The starting design was an 88-residue, four-helix minibinder modelled against serine acetyltransferase from Gammaproteobacteria.

Target: MKSKEVKSFLDGFSGDIKDYLFQDLDRWVEVLKCKKEDPFEFFYSTRQEFRSLIRYRAMIAQKKFSCANILGGIIKIHGGSSNVWVTNLFLSCSDIGPGLYIEHGFSTIVFAKSIGKNFYINQNVTIGTGRGGNPTIGDNVRVGANSVIIGNIFVADDVKVGAGAVLNFEVPKGSTVISQKCRVI

Starting design: SHMAEVMRVARELIRVLDRFLRRNGIDIVDFIEEMQDKMADDEEILETLEEIMKENPEDKEDFEKIKRLMPELIKAYEELMEAAKNGN

The predicted pose of the binder on its target:
């Protein structure tokens, strides 16, 4: 599928969605240090997570979910004569701010009340229900691979959640949350 | 949980859709990717399936099941999205 056709489709949306998409693209250009003449075309053709992001934004802007997008968040694992369907990437939060960057989407579930600007997320992350409900996430938060953020907590601006960390409590703005070091026995 | 309900309905829809598509020589992953690439809504998906469908009772039965299951999946997903906002 051609990025030109996608760009034409996106031109039919309101200015708010276009503003979010431009900020998303700018963030991907910045993070990846992209030098391509047409970064949108490059990311759309080469990055599954960018395609997922574009489809997520379109779905939210239309206020109209599609079964193709929902099923596209699920992958097929073949086991001989049987098929197993597992979660790939689910963005189950209707309010994610602009500048969203997804390093890897595999096995990542986002089930938050809201997420601010410039969110960074990696693979095998669970953001979801815990004590008292679901998280609210501020601006410029970075979430490392294999981490867990759960419960009715506010993750303050500029927090960094280290790989493998479990965050189910509130921390000050700008904090870095890490897991305990492994033990040698 | 709301995610479990989405997955339950999705698995049933996948099962029927996969059976329909394979009978017609189409890989389900390729079909889903094509519909996503076209930004197809559910009406367009159903129109595409209707064009694929042959004159046999198995295709007709599966198509009617798909028509029923697609709104069920949308409803389950809408409830998931609302639950995220409301904290449970």
């Amino acid at each position: 599928m051609k990025s030109k056709e996608v760009k034409s489709f996106l031109d039919g949306f309101s200015g708010d969605i276009k503003d979010y998409l431009f900020q998303d693209l700018d963030r991907w250009v910045e993070v990846l240090k992209c030098k391509k003449e047409d970064p949108f075309e490059f990311f759309y053709s080469t990055r599954q997570e960018f395609r997922s992001l574009i489809r997520y934004r379109a779905m939210i802007a239309q206020k109209k979910f599609s079964c193709a997008n929902i099923l596209g968040g699920i992958i097929k694992i073949h086991g001989g004569s049987s098929n197993v369907w597992v979660t790939n990437l689910f963005l189950s939060c209707s309010d994610i701010g602009p500048g969203l960057y997804i390093e890897h989407g595999f096995s990542t579930i986002v089930f938050a009340k809201s997420i601010g600007k410039n969110f960074y997320i990696n693979q095998n992350v669970t953001i979801g229900t815990g004590r008292g409900g679901n998280p609210t996430i501020g601006d410029n938060v970075r979430v490392g691979a294999n981490s867990v953020i759960i419960g009715n907590i506010f993750v303050a601006d500029d927090v960094k959640v280290g790989a493998g960390a479990v965050l189910n409590f509130e921390v000050p703005k700008g904090s870095t949350v890490i897991s305990q070091k492994c033990r040698v026995i | 949980s709301h995610m479990a309900e989405v997955m339950r309905v999705a698995r049933e829809l996948i099962r029927v859709l996969d059976r329909f598509l394979r009978r017609n020589g189409i890989d389900i992953v390729d079909f889903i990717e094509e519909m996503q690439d076209k930004m197809a809504d559910d009406e367009e998906i159903l129109e595409t399936l209707e064009e694929i469908m042959k004159e046999n009772p198995e295709d007709k039965e599966d198509f009617e099941k798909i028509k029923r299951l697609m709104p069920e999946l949308i409803k389950a997903y809408e409830e998931l999205m609302e639950a995220a906002k409301n904290g449970n």

Binder helices 1 and 2 lay against the target's Leu71, Ile74 and Trp85. Helix 3 met target Ser66 to Ala68, and helix 4 ran from Leu71 past Phe65 to Phe111. All structures and outcomes here were computed, and none was confirmed by experiment.

## Variant 1: M7N

Binder Met7 rested on the target's Ile74 and Phe90. Replacing it with asparagine ranked worse. Asn7 only grazed Ile74, probably being too short and polar for this hydrophobic patch.

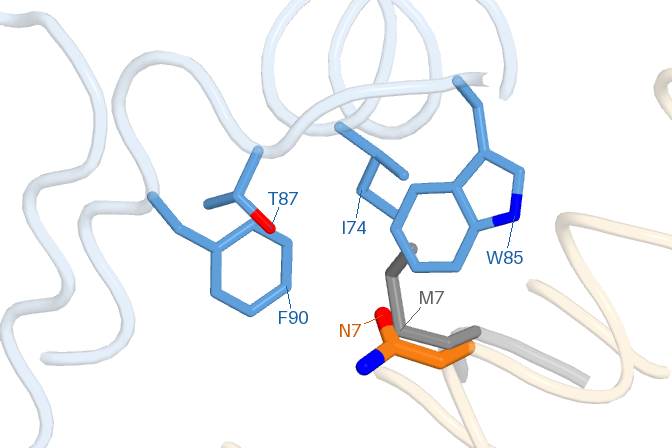
M7N near target Ile74, Trp85 and Phe90, with the old side chain gray, the new one orange and target residues blue. These views use one predicted model apiece and draw its polar contacts as dashes; the description keeps to bonds found in a majority of the models.

## Variant 2: M3Q/A10E/I74F

Binder Met3 touched target Phe90, Ala10 grazed target Leu71 and Ile74, and the binder's own Ile74 covered target Phe65 to Cys67. The combination was predicted to be very damaging. Gln3 left Phe90, Glu10 put a charge against target Ile70, and Phe74 moved toward target Lys64, giving up Ser66 and Cys67. Any of these could have been responsible.

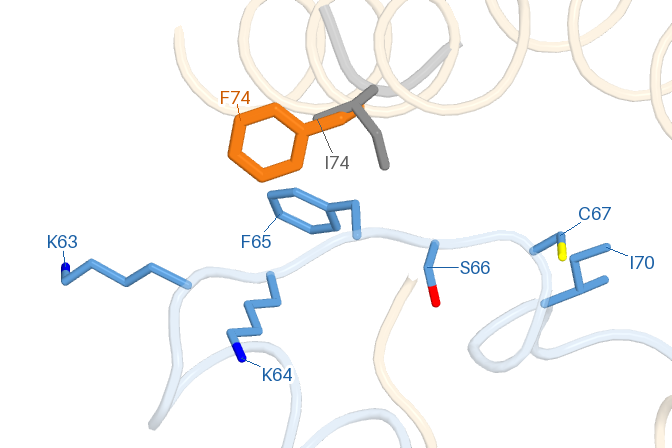
Binder I74F beside target Lys64, Phe65, Ser66 and Cys67.

## Variant 3: V29E/M39Y/K54G

Binder Val29 lay against target Lys76, Met39 met target Phe9 and Arg55, and Lys54 had no lasting contact. This variant ranked better and became the parent sequence. Glu29 formed a salt bridge with Lys76. Tyr39 kept the methionine's contacts, added target Met1, Val6 and Ala58, and hydrogen-bonded to target Tyr44, while Gly54 stayed off the interface. Charge pairing and a better-filled site were plausible reasons, though no change was tested alone. Binder Arg11 also gained a hydrogen bond to the backbone of target Trp85.

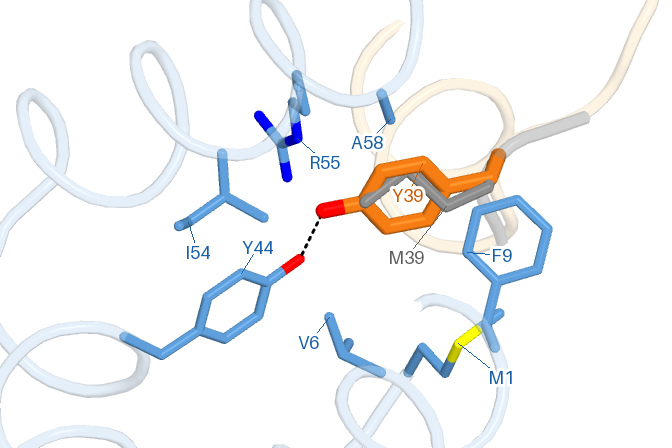
M39Y among target Met1, Val6, Phe9, Tyr44, Arg55 and Ala58.

## Variant 4: R11K/A40F/Y77M

Binder Arg11 held that backbone bond, Ala40 skimmed target Ser66, and Tyr77 sat on target Phe65, Ile70 and Phe90. These changes were predicted to weaken binding. Lys11 lost the hydrogen bond, Phe40 gained nothing, and Met77 kept the tyrosine's partners. The missing bond or the loss of the aromatic ring may have mattered.

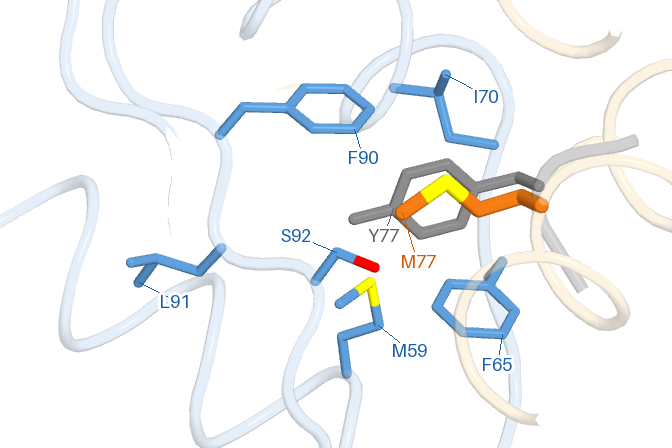
Y77M near target Phe65, Ile70 and Phe90.

## Variant 5: L73K

Binder Leu73 nestled against the target's Cys67, Ile70 and Leu71. With lysine there, the design was expected to be a much weaker binder. Lys73 lost Leu71, the binder shifted, and helix 1 lost contacts with target Val86, Thr87 and Phe90. The nonpolar site probably could not accommodate a charge.

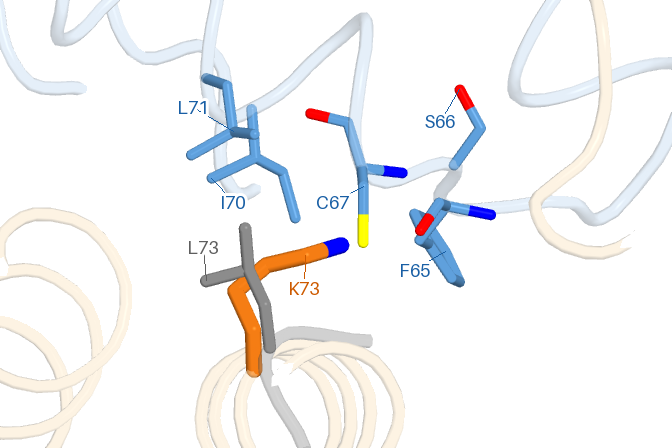
L73K beside target Cys67, Ile70 and Leu71.

## Variant 6: I45R

Binder Ile45 leaned on target Ala68. Arginine in its place was predicted to be harmful. Arg45 still reached Ala68, but binder Tyr39 lost target Val6 and its bond to Tyr44, suggesting that the long, charged side chain disturbed the nearby loop.

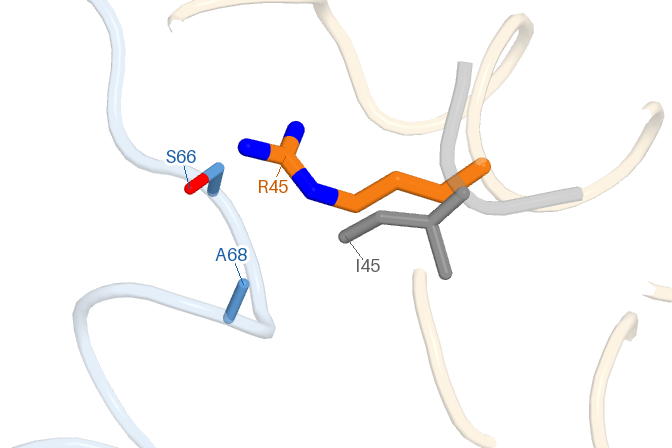
I45R next to target Ser66 and Ala68.

## Variant 7: M3F/I14V/M70L

Binder Met3 contacted target Phe90, Ile14 met target Leu71 and Trp85, and Met70 touched target Cys67. The variant ranked below the parent sequence. All three positions kept their partners, with Phe3 adding target Phe111 and Val14 adding target Ile75. However, binder Met7 lost target Val86 and Thr87, and Arg11 lost its backbone bond, so helix 1 may have been seated less well.

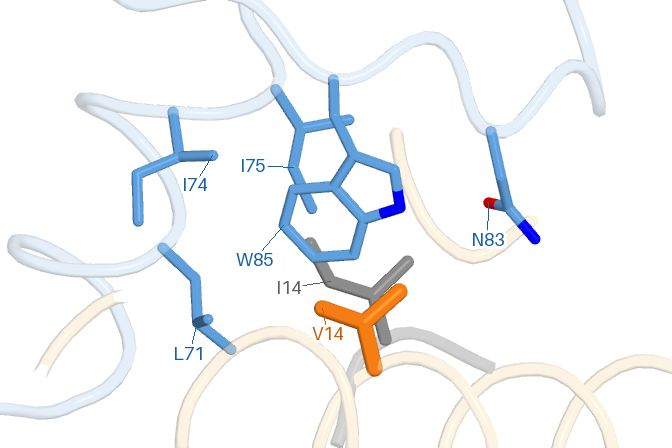
I14V near target Leu71, Ile75 and Trp85.

## Variant 8: G87D

Binder Gly87, in the C-terminal tail, only brushed the target's Lys113, Gly133 and Asn134. Aspartate was predicted to strengthen binding and joined the parent sequence. Asp87 made a salt bridge with Lys113 and a hydrogen bond to target Asn152, while binder Asn88 gained a backbone bond with target Gly132. The carboxylate probably anchored the tail to this polar patch.

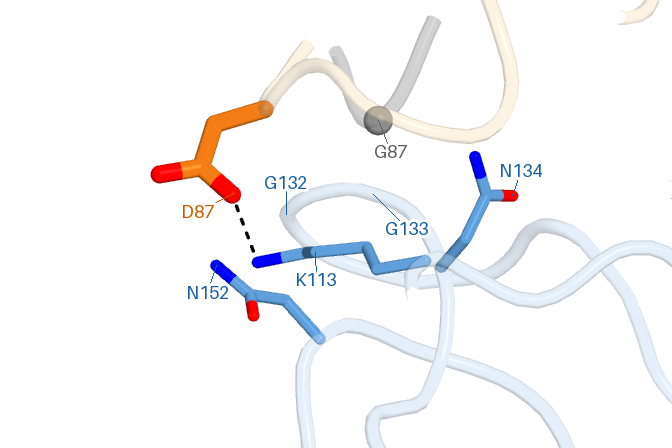
G87D with target Lys113, Gly132, Gly133 and Asn152.

## Variant 9: L17V/D87H/N88Y

Binder Leu17 grazed target Leu71, Asp87 engaged target Lys113 and Asn152, and Asn88 met target Gly132 and Gly133. The set was predicted to be tolerated, with no real gain, and was not kept. Val17 lost contact, His87 merely rested on Lys113, and Tyr88 skimmed Gly132. The contacts did not explain why losing the tail's polar bonds cost so little.

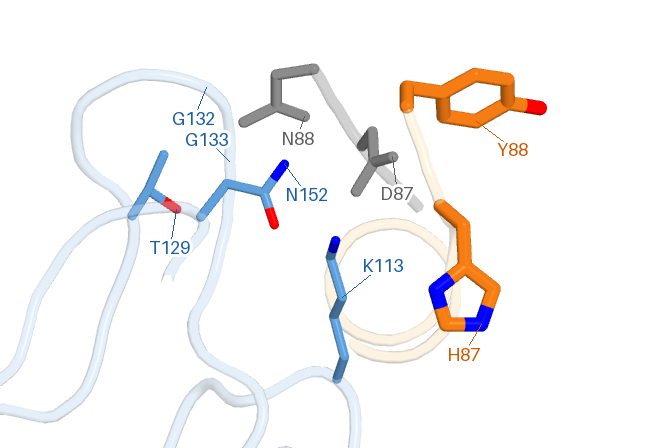
D87H and N88Y near target Lys113, Gly132, Gly133 and Asn152.

## Variant 10: D37E

Binder Asp37 made a backbone hydrogen bond with target Met1 and a salt bridge with target Arg55. Glutamate ranked about the same, so aspartate stayed. Glu37 kept the backbone bond without the salt bridge, suggesting that the bridge itself was dispensable.

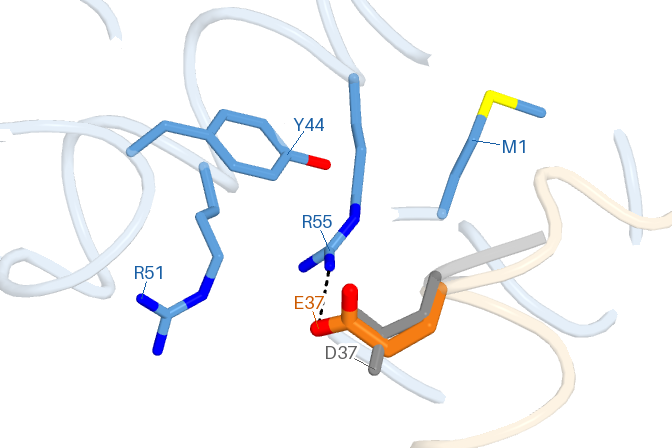
D37E near target Met1, Tyr44 and Arg55.

## Variant 11: D41S

Binder Asp41 paired with target Lys64. The change to serine was predicted to weaken binding. Short and uncharged, Ser41 made no lasting contact, and the lost salt bridge was the likely cost.

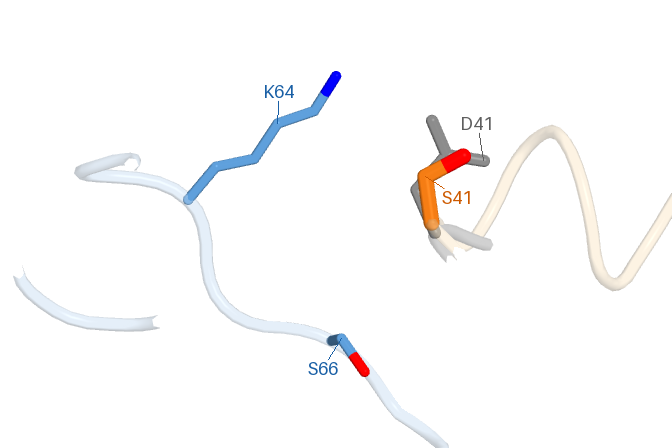
D41S beside target Lys64 and Ser66.

## Variant 12: M7L/Y39M/D87Y

Binder Met7 touched target Ile74, Val86 and Thr87, Tyr39 filled the site by target Phe9, and Asp87 paired with target Lys113. This combination ranked far worse. Leu7 lost Val86, Met39 retained only target Phe9 and Arg55, and Tyr87 traded its polar bonds for contact with target Gly133. Losses at separate sites probably added up.

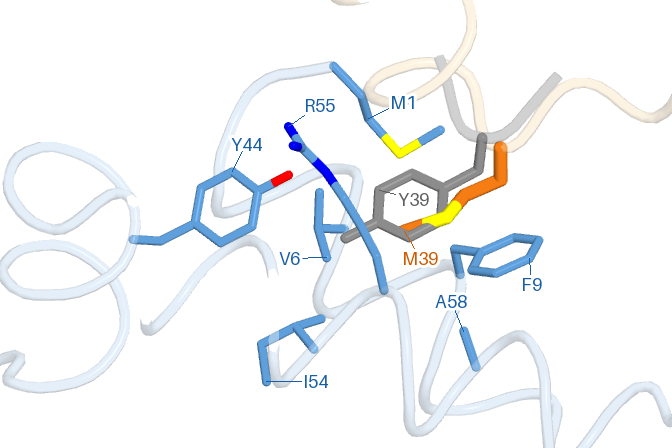
Y39M among target Met1, Val6, Phe9, Tyr44 and Arg55.

## Variant 13: L73H/E78D/A84K

Binder Leu73 sat on target Cys67, Ile70 and Leu71, Glu78 on target Phe65, and Ala84 on target Phe111, with a backbone bond to Asn134. Together the changes were predicted to be very harmful. His73 lost Cys67 and Asp78 scarcely reached Phe65, although Lys84 gained hydrogen bonds to target Ser92. Helix 1 again lost contacts. Given the L73K result, the polar histidine was a likely contributor.

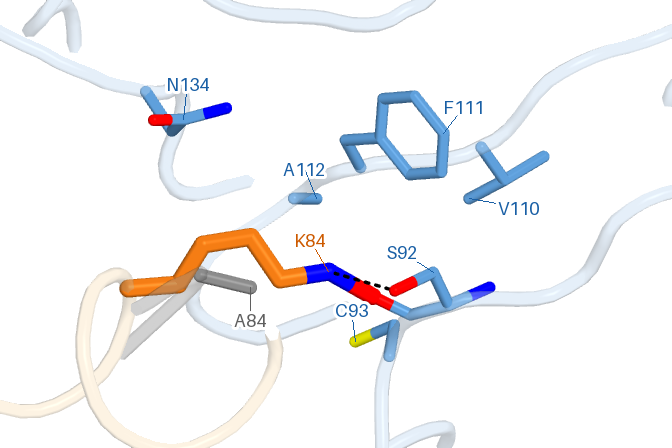
A84K near target Ser92, Phe111 and Asn134.

## Variant 14: E29Q/L73Y/D87Y

Binder Glu29 and Asp87 paired with target Lys76 and Lys113 respectively, and Leu73 occupied its nonpolar site. A much weaker binder was expected from this variant. Both salt bridges disappeared. Tyr73 kept the leucine's partners, but helix 1 lost target Val86, Thr87 and the bond to Trp85. The bulky ring may have displaced it, though the lost charges could also account for the drop.

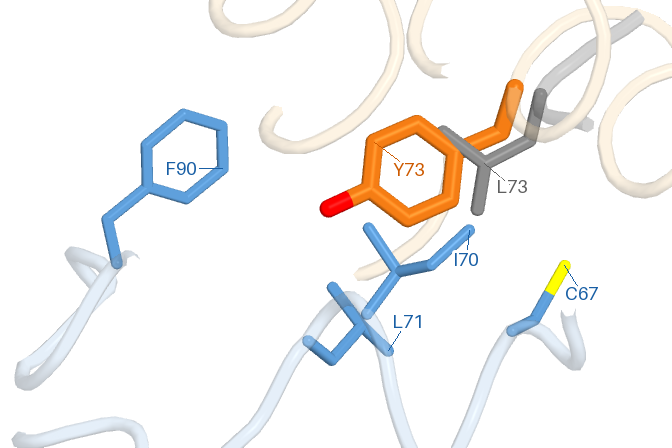
L73Y against target Cys67, Ile70 and Leu71.

## Variant 15: I74V/Y77F/L80V

Binder Ile74 covered target Phe65 to Cys67, Tyr77 met target Phe65, Ile70 and Phe90, and Leu80 touched target Ser92 and Phe111. These changes were predicted to be damaging. Phe77 kept its partners, but Val74 barely reached the surface and Val80 lost Ser92. The shorter side chains probably loosened the packing of helix 4.

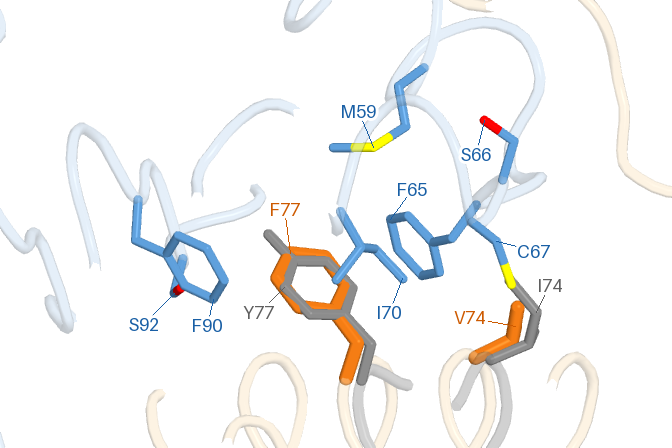
Binder Y77F and I74V near target Phe65, Cys67, Ile70 and Phe90.

## Variant 16: D37M

Binder Asp37 linked to target Met1 and Arg55. Methionine here ranked far worse. Met37 lost both links and settled against target Tyr44, which no longer hydrogen-bonded to binder Tyr39. Since glutamate was tolerated without the salt bridge, the disrupted hydrogen bonds or the loss of negative charge seemed the likelier cause.

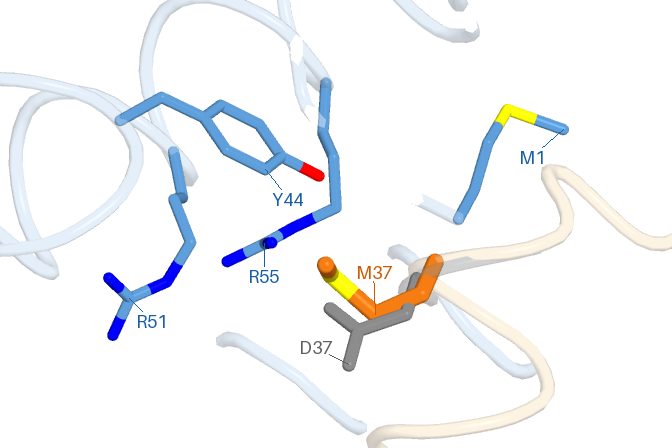
D37M near target Met1, Tyr44 and Arg55.

## The final design

Variant 8 was the best overall, carrying V29E/M39Y/K54G/G87D. It ranked far better than the starting design, and its interface was predicted with confidence.

Final design: SHMAEVMRVARELIRVLDRFLRRNGIDIEDFIEEMQDKYADDEEILETLEEIMGENPEDKEDFEKIKRLMPELIKAYEELMEAAKNDN

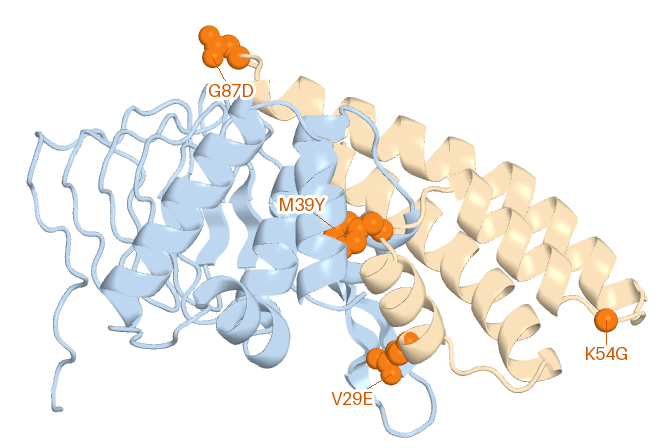
The final complex, with the target pale blue, the binder pale orange and side chains that differ from the start as orange spheres.

## What the target wants

The predictions favored close hydrophobic packing on the target surface from Phe65 to Leu71. Binder Leu73 appeared central, as every variant replacing it ranked far worse, although only lysine was tried alone. Binder Ile45, Ile74, Tyr77 and Leu80 supplied further packing, with Met7 on target Ile74. Tyrosine at binder position 39 was favored, in combination with other changes, for reaching both target Phe9 and Tyr44.

Around this core, the predictions favored acidic binder residues facing target lysines: Asp41 for Lys64, Asp87 for Lys113 and, less certainly, Glu29 for Lys76. Position 87 accepted histidine in one combination, and position 37 accepted either acid but not methionine. They argued against polar or charged side chains at binder positions 7, 45 and 73, against shortening the helix 4 side chains, and against changes that pulled helix 1 away from target Trp85 to Thr87.